Mutating an antibody Fv against an HPP family protein

The target is an HPP family protein from Eubacteriales, or possibly one domain of it: MKIKNLMNKPAVSFTEEDLVVNALSKMDQHKINGAPVINKDNEVVGMIVKADIYRFLTSDGHTEEYPLNLVMSKNVITANPEEDIKDVALRLRQNNIIALPITENNKLIGFISIEDILDYLIS

The starting Fv has a heavy chain (HC) and a light chain (LC), each numbered sequentially: VH: QVQLQQPGAELVQPGTSVRLSCKASGYTFTDYDMHWVKQRPGQGLEWIGEIRTRNGKTNYNEKFKTKATLTVDKSSSTAYMQLSSLTSEDSAVYYCTRSLYYSGGLAYWGQGTLVTVSA VL: DIQMTQSPASLSASVGETVTITCRASGIIGILLAWYQQKQGKSPQLLVYNANKLADGVPSRFSGSESGTQYSLKINSLQPEDFGSYYCQHGYGLPYTFGSGTKLELK

Folding the sequences together gives this model.
């Protein structure tokens, strides 16, 4: 089974220039803890999660008005839509993550979670 | 040949319900989501919702959440949309359409069912 | 919800002309933008997906492009069969939304 048959549409993403305050607000509104960051060419350049934002804000001089490119993780673990679900499930487990962006030529096209893979396996 | 077969027309009375069918052939039914789109005469296109054919999970446009109910019958490769509490605003062509794998593009369309709610 | 602002609403052109139709997204949709053609009394047909990829069987005189949140469909050297209505549609998140359409008429 290929990822492209199980993936979900992307939901929330940010740009490098978005502010921490905007990211926190939108993640709260959508009830999520993280989202990909994309550049002007629609390439995935980062991953932003609430835990990283809260850690960033504990330092003196750091405020919610900082751009995301100063807070985001730049080592983004992704998958290609043509990959097999078993390979992607292993990648999720090996990296201790529960979801990852699906990209084509580094451009965001979808999203998959451990729950999506589990739902396939028990269906 | 991917095909989505819909009945051509339904004539219904206000306040009733109707169930529209969409029979799929030429592909593995459970490998693709099914979508439904409304088009009122002379007007644009509105996305109603989607159903994951493998497990019946649905997502609806908020405008249609109390109007439309999407279901599937995997054994007959048929998707259904029930429209409830029909009014003249529901008179339209209703398409079933199947997406491409990963693009959000709606690649295959039924011929559409013209629903006419008598005044 | 993300809205698609499509322009022009109508366009008159002659066979052999080149036309461009545009859509602007109200938010980030990346490459997840499709273009459809709809002839009078027929179902929509997918022309372009992922902003610039041609669907199977679509003539190469059609092309899609993107810049930021602006998306364009270009039709080179119009043919008689190209007259009809055109719609863009974003596939980024839910709900999907369509542009209001462009009616392309023979001058």

All structures and changes in binding described here are computed predictions, with no measurement to confirm them.

What happens with R to W at HC position 52? The design ranks far worse, so the starting Fv remains the template, the best design so far. In CDR-H2, HC R52 hydrogen-bonds to the backbone of target L6 and M7. A rigid indole probably cannot stand in for that flexible donor, but the mutant cannot be placed reliably on the target, so its contacts are unknown.

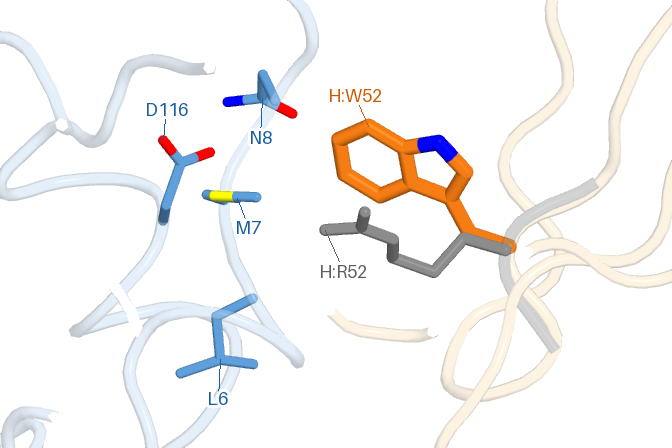
R to W at HC position 52, overlaid on the earlier pose, with the old side chain gray, the new one orange and target L6, M7, N8 and D116 blue. The close-ups each come from a single predicted structure, whose polar contacts are dashed; the text goes by what most predictions agree on, which may be fewer bonds.

How does the Fv fare with Y to R at HC position 102 and S to T at HC position 103? This CDR-H3 pair is predicted to stabilize the complex and enters the template. HC Y102 lies against target K4, M7, P81, E104 and I109, whereas the arginine rests on N5 and L6 and hydrogen-bonds to the backbone of K4 and L6. HC S103 has no lasting contact, but the threonine, with its extra methyl, meets target M7, K9 and I109 and bonds to the I109 backbone. These gains apparently outweigh losing the HC R52 backbone bonds and the salt bridge from HC D33 to target K9.

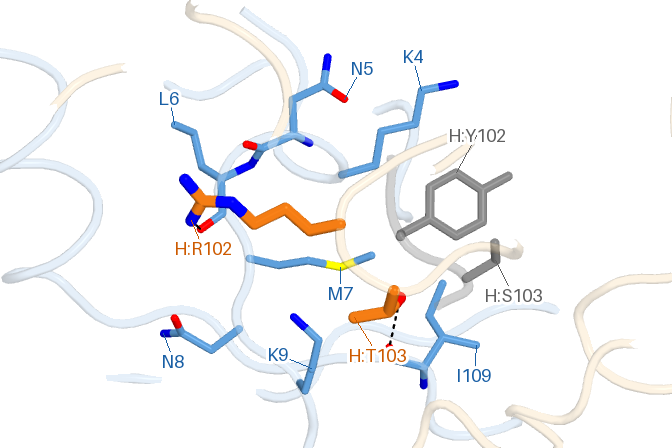
Y to R at HC position 102 and S to T at 103, with the old binder overlaid on the new pose, near target K4 to K9 and I109.

What about the reversal, R to Y at HC position 102? It ranks worse, and the arginine stays. The tyrosine returns to its former patch and hydrogen-bonds to target E104, but the backbone bonds to target K4 and L6 disappear, and HC Y101 and T103 leave target M7. Since HC T103 is retained, this step shows that the arginine itself contributes.

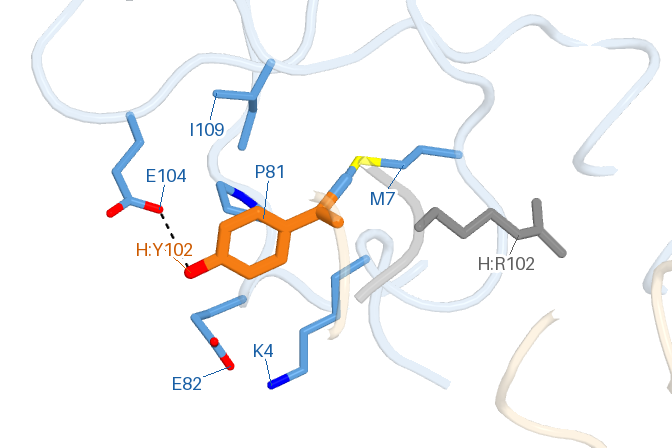
R to Y at HC position 102, with the old binder overlaid on the new pose, near target K4, M7, P81, E104 and I109.

What does Y to L at LC position 92 do? It is predicted to be strongly deleterious and is dropped. In CDR-L3, LC Y92 covers target P10 and A11 and hydrogen-bonds to S13. Leucine, lacking both ring and hydroxyl, keeps only P10. HC R102 also loses its bond to target L6, while LC I28 gains contact with target T15 and I38.

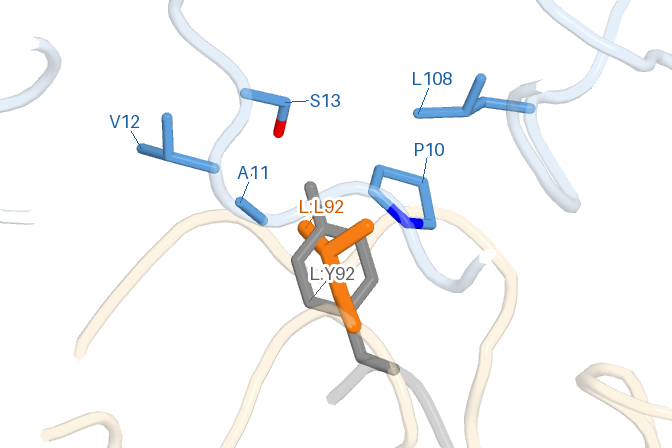
Y to L at LC position 92, beside target P10, A11 and S13.

What follows from R to W at HC position 102 together with G to R at LC position 91? The pair is far inferior by the score, and the template stands. It replaces the arginine that follows target K4 to L6, and puts a long cation where LC G91 grazes target K9. Crowding or charge repulsion is plausible, but no dependable pose emerges, and neither mutation can be singled out.

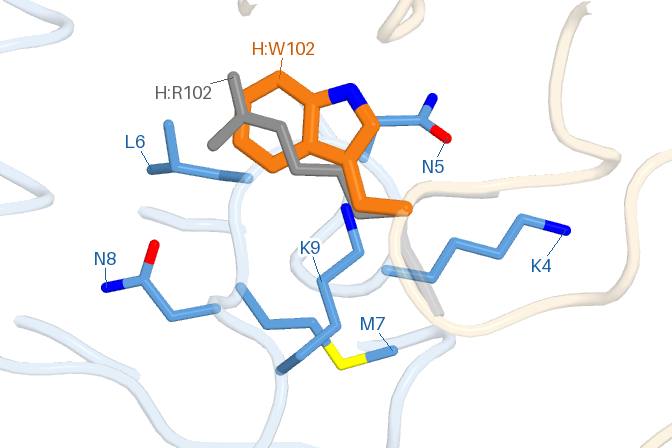
R to W at HC position 102, beside target K4 to K9.

How does Y to V at LC position 92 compare? It is predicted to be about neutral, so the template keeps tyrosine. Valine only skims target P10 and A11, and HC E50 loses its salt bridge to target K9. In possible compensation, LC G93 gains a backbone bond to target P10, and LC I28 again reaches T15 and I38. The contacts do not clearly explain why valine fares so much better than leucine.

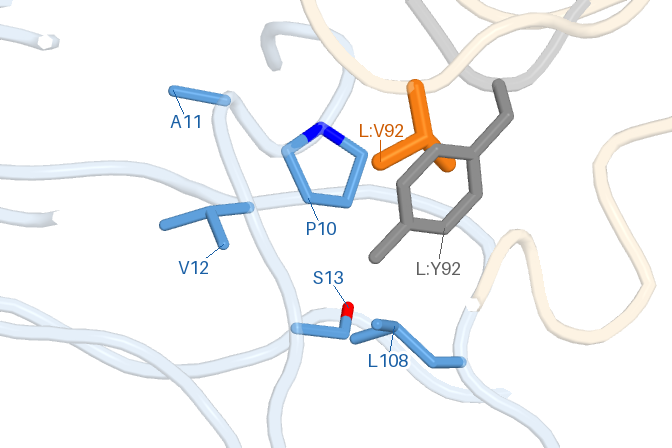
Y to V at LC position 92, beside target P10, A11 and S13.

What comes of L to I at LC position 32 with N to H at LC position 50? The pair is predicted to be tolerated, ranking about level, and is not carried forward. In CDR-L1, isoleucine keeps target I109 but gives up P10. In CDR-L2, histidine turns faint contacts into a hydrogen bond with target E104 and packing against I109. HC T103 loses its bond to target I109, so gains and losses may cancel.

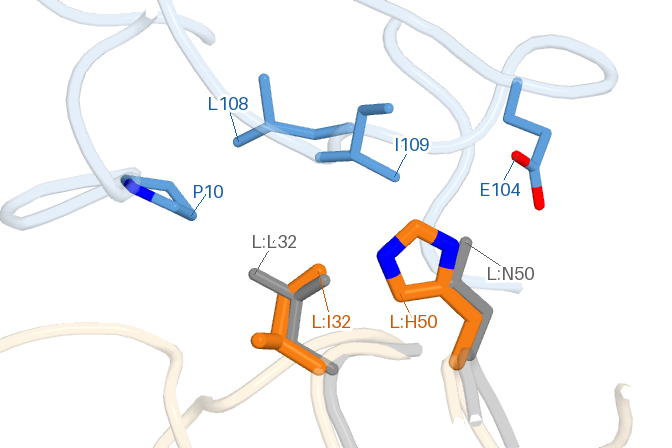
L to I at LC position 32 and N to H at 50, near target P10, E104 and I109.

What is the effect of R to S at HC position 102 plus L to W at LC position 32? Together they are predicted to destabilize the complex greatly, and both are discarded. Serine still bonds to the target backbone, at K4 and M7, and tryptophan adds target L108 to the leucine's P10 and I109. However, LC I31 leaves target K107 and LC L94 leaves target K9. The larger ring may displace its neighbours, though this step cannot separate the two mutations.

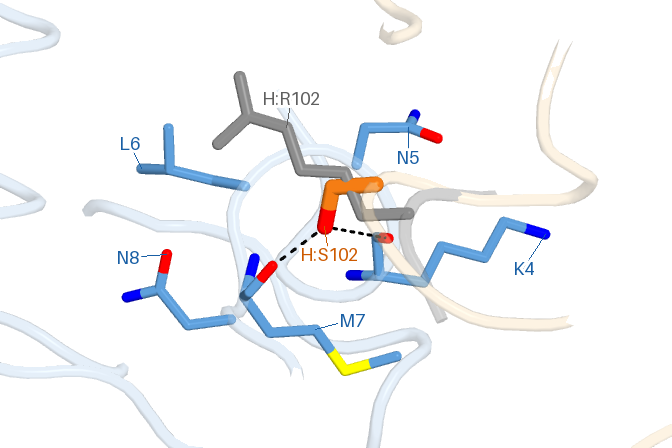
R to S at HC position 102, beside target K4 to N8.

Where does Y to W at LC position 92 lead? It is predicted to be advantageous and becomes part of the template. Tryptophan gives up the hydrogen bond to target S13, but keeps P10 and A11, extends to I38 and L108, and forms a main-chain hydrogen bond with A11. The broad indole seems to suit this largely nonpolar patch, although leucine and valine show that size alone does not set the order.

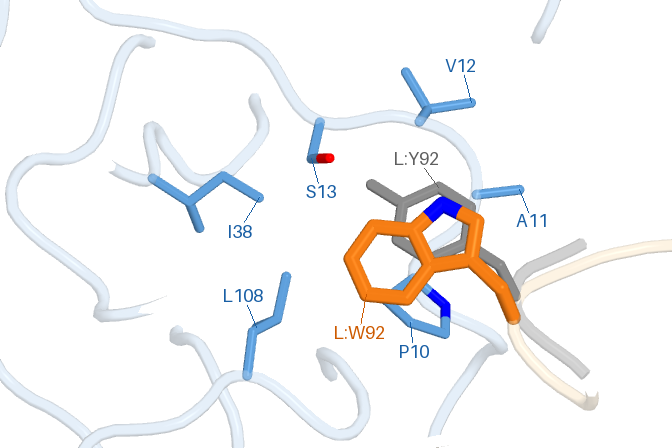
Y to W at LC position 92, among target P10, A11, S13, I38 and L108.

What does I to K at LC position 31 bring? It ranks worse, so isoleucine remains. LC I31, in CDR-L1, sits against target K107 and I109, while lysine merely brushes N42 and K107. The likely costs are lost nonpolar packing and a positive charge placed near another.

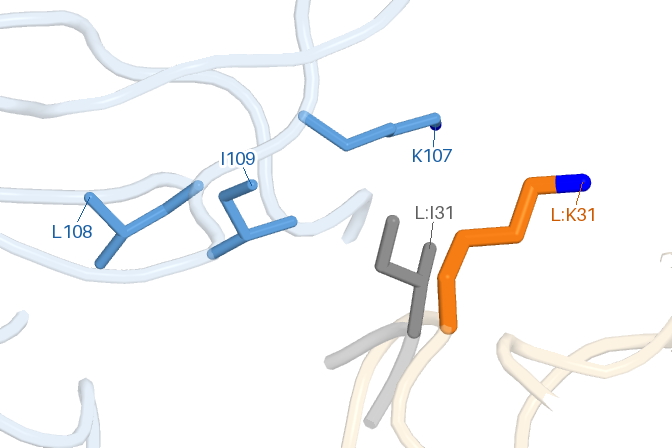
I to K at LC position 31, beside target K107, L108 and I109.

How does the complex respond to G to Y at LC position 93? The mutation is predicted to be highly damaging and is left out. Glycine hardly reaches target K9 and A11, whereas tyrosine lies on A11 and V12 and hydrogen-bonds to S13. Despite these and some HC gains, LC W92 loses its backbone bond to target A11, LC L32 leaves P10 and LC L94 leaves K9. A side chain here may disturb how CDR-L3 sits.

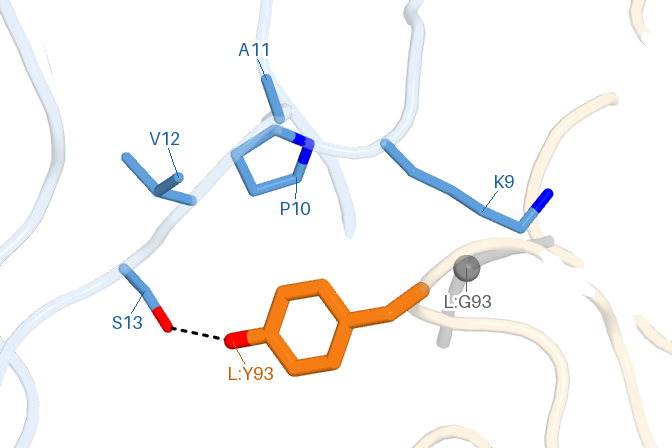
G to Y at LC position 93, beside target K9 to S13.

What about W to F at LC position 92 alongside Y to F at LC position 96? The result is inferior by the score, and the template is unchanged. LC F92 holds target P10 and L108 but loses I38 and A11, backbone bond included. LC F96 contacts target K9 as the tyrosine does. The contacts point toward position 92, but the missing hydroxyl at 96 could also matter.

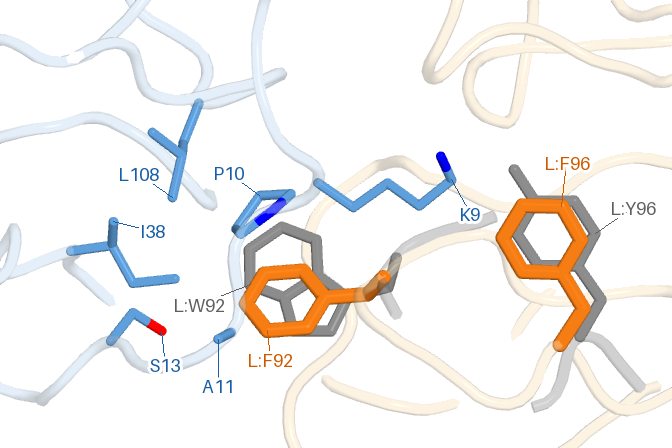
W to F at LC position 92 and Y to F at 96, near target K9, P10, A11, I38 and L108.

What results from G to N at LC position 93 with Y to K at LC position 96? The design ranks far worse and is set aside. Asparagine settles against target A11, and LC W92 again loses its backbone bond there. The new lysine still contacts target K9, but brings a like charge in place of a neutral ring. Either mutation could be responsible.

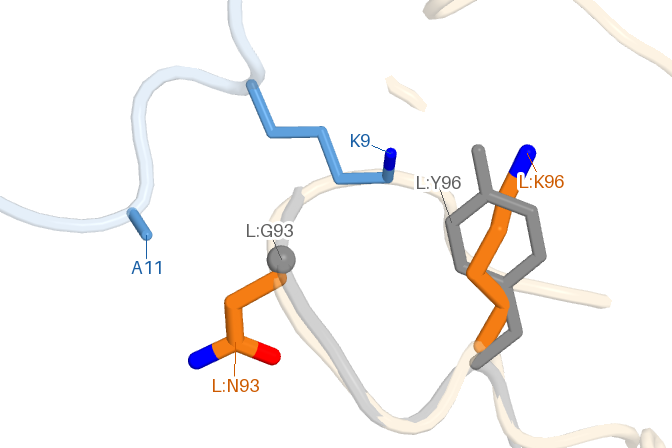
G to N at LC position 93 and Y to K at 96, beside target K9 and A11.

How do R to G at HC position 102 and L to G at LC position 94 fare? They are predicted to be severely deleterious, and neither is kept. HC G102 retains only the backbone bond to target K4, and LC G94 loses most of the leucine's contact with target K9. HC R52 gains hydrogen bonds, but those from HC T103 to target I109 and LC W92 to target A11 vanish. The glycines may both remove packing and loosen the loops.

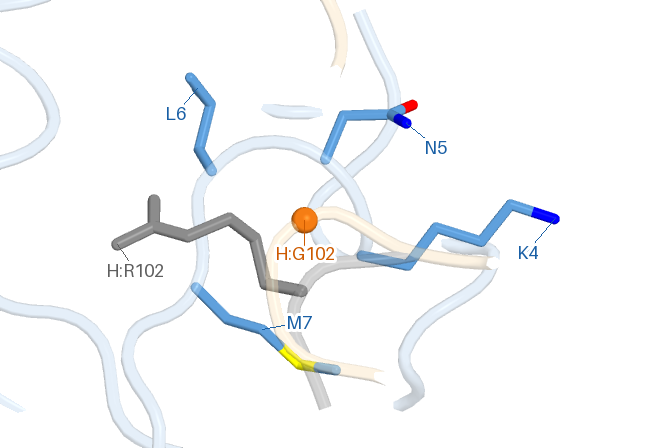
R to G at HC position 102, beside target K4 to M7.

The best design overall carries Y to R at HC position 102, S to T at HC position 103 and Y to W at LC position 92. It ranks better than the start, and its interface is predicted with moderate confidence: VH: QVQLQQPGAELVQPGTSVRLSCKASGYTFTDYDMHWVKQRPGQGLEWIGEIRTRNGKTNYNEKFKTKATLTVDKSSSTAYMQLSSLTSEDSAVYYCTRSLYRTGGLAYWGQGTLVTVSA VL: DIQMTQSPASLSASVGETVTITCRASGIIGILLAWYQQKQGKSPQLLVYNANKLADGVPSRFSGSESGTQYSLKINSLQPEDFGSYYCQHGWGLPYTFGSGTKLELK

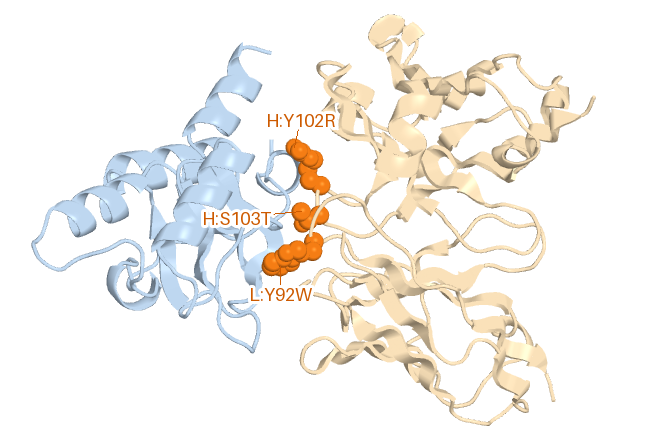
The whole final complex, with the target pale blue, the binder pale orange and side chains that differ from the start as orange spheres.

What, then, does this target want from a binder? The predictions favor a CDR-H3 that hydrogen-bonds to the target backbone, with arginine at HC 102 along K4 to L6. Threonine at HC 103 reaches target I109, though its own benefit is never isolated. They favor tryptophan at LC 92 over target P10, A11, I38 and L108, and aliphatic side chains at LC 31 and 32 against target I109. In the best model, target K9 pairs with HC E50 and is flanked by LC L94 and Y96, while target E104 pairs with LC K53.

The predictions disfavor tryptophan at HC 52, lysine at LC 31 and replacing the glycine at LC 93. On the weaker evidence of paired mutations, they also disfavor adding LC positive charges near target K9 or stripping the packing around it. Extra contacts at one position can still rank worse when they come at the expense of the neighbours' contacts.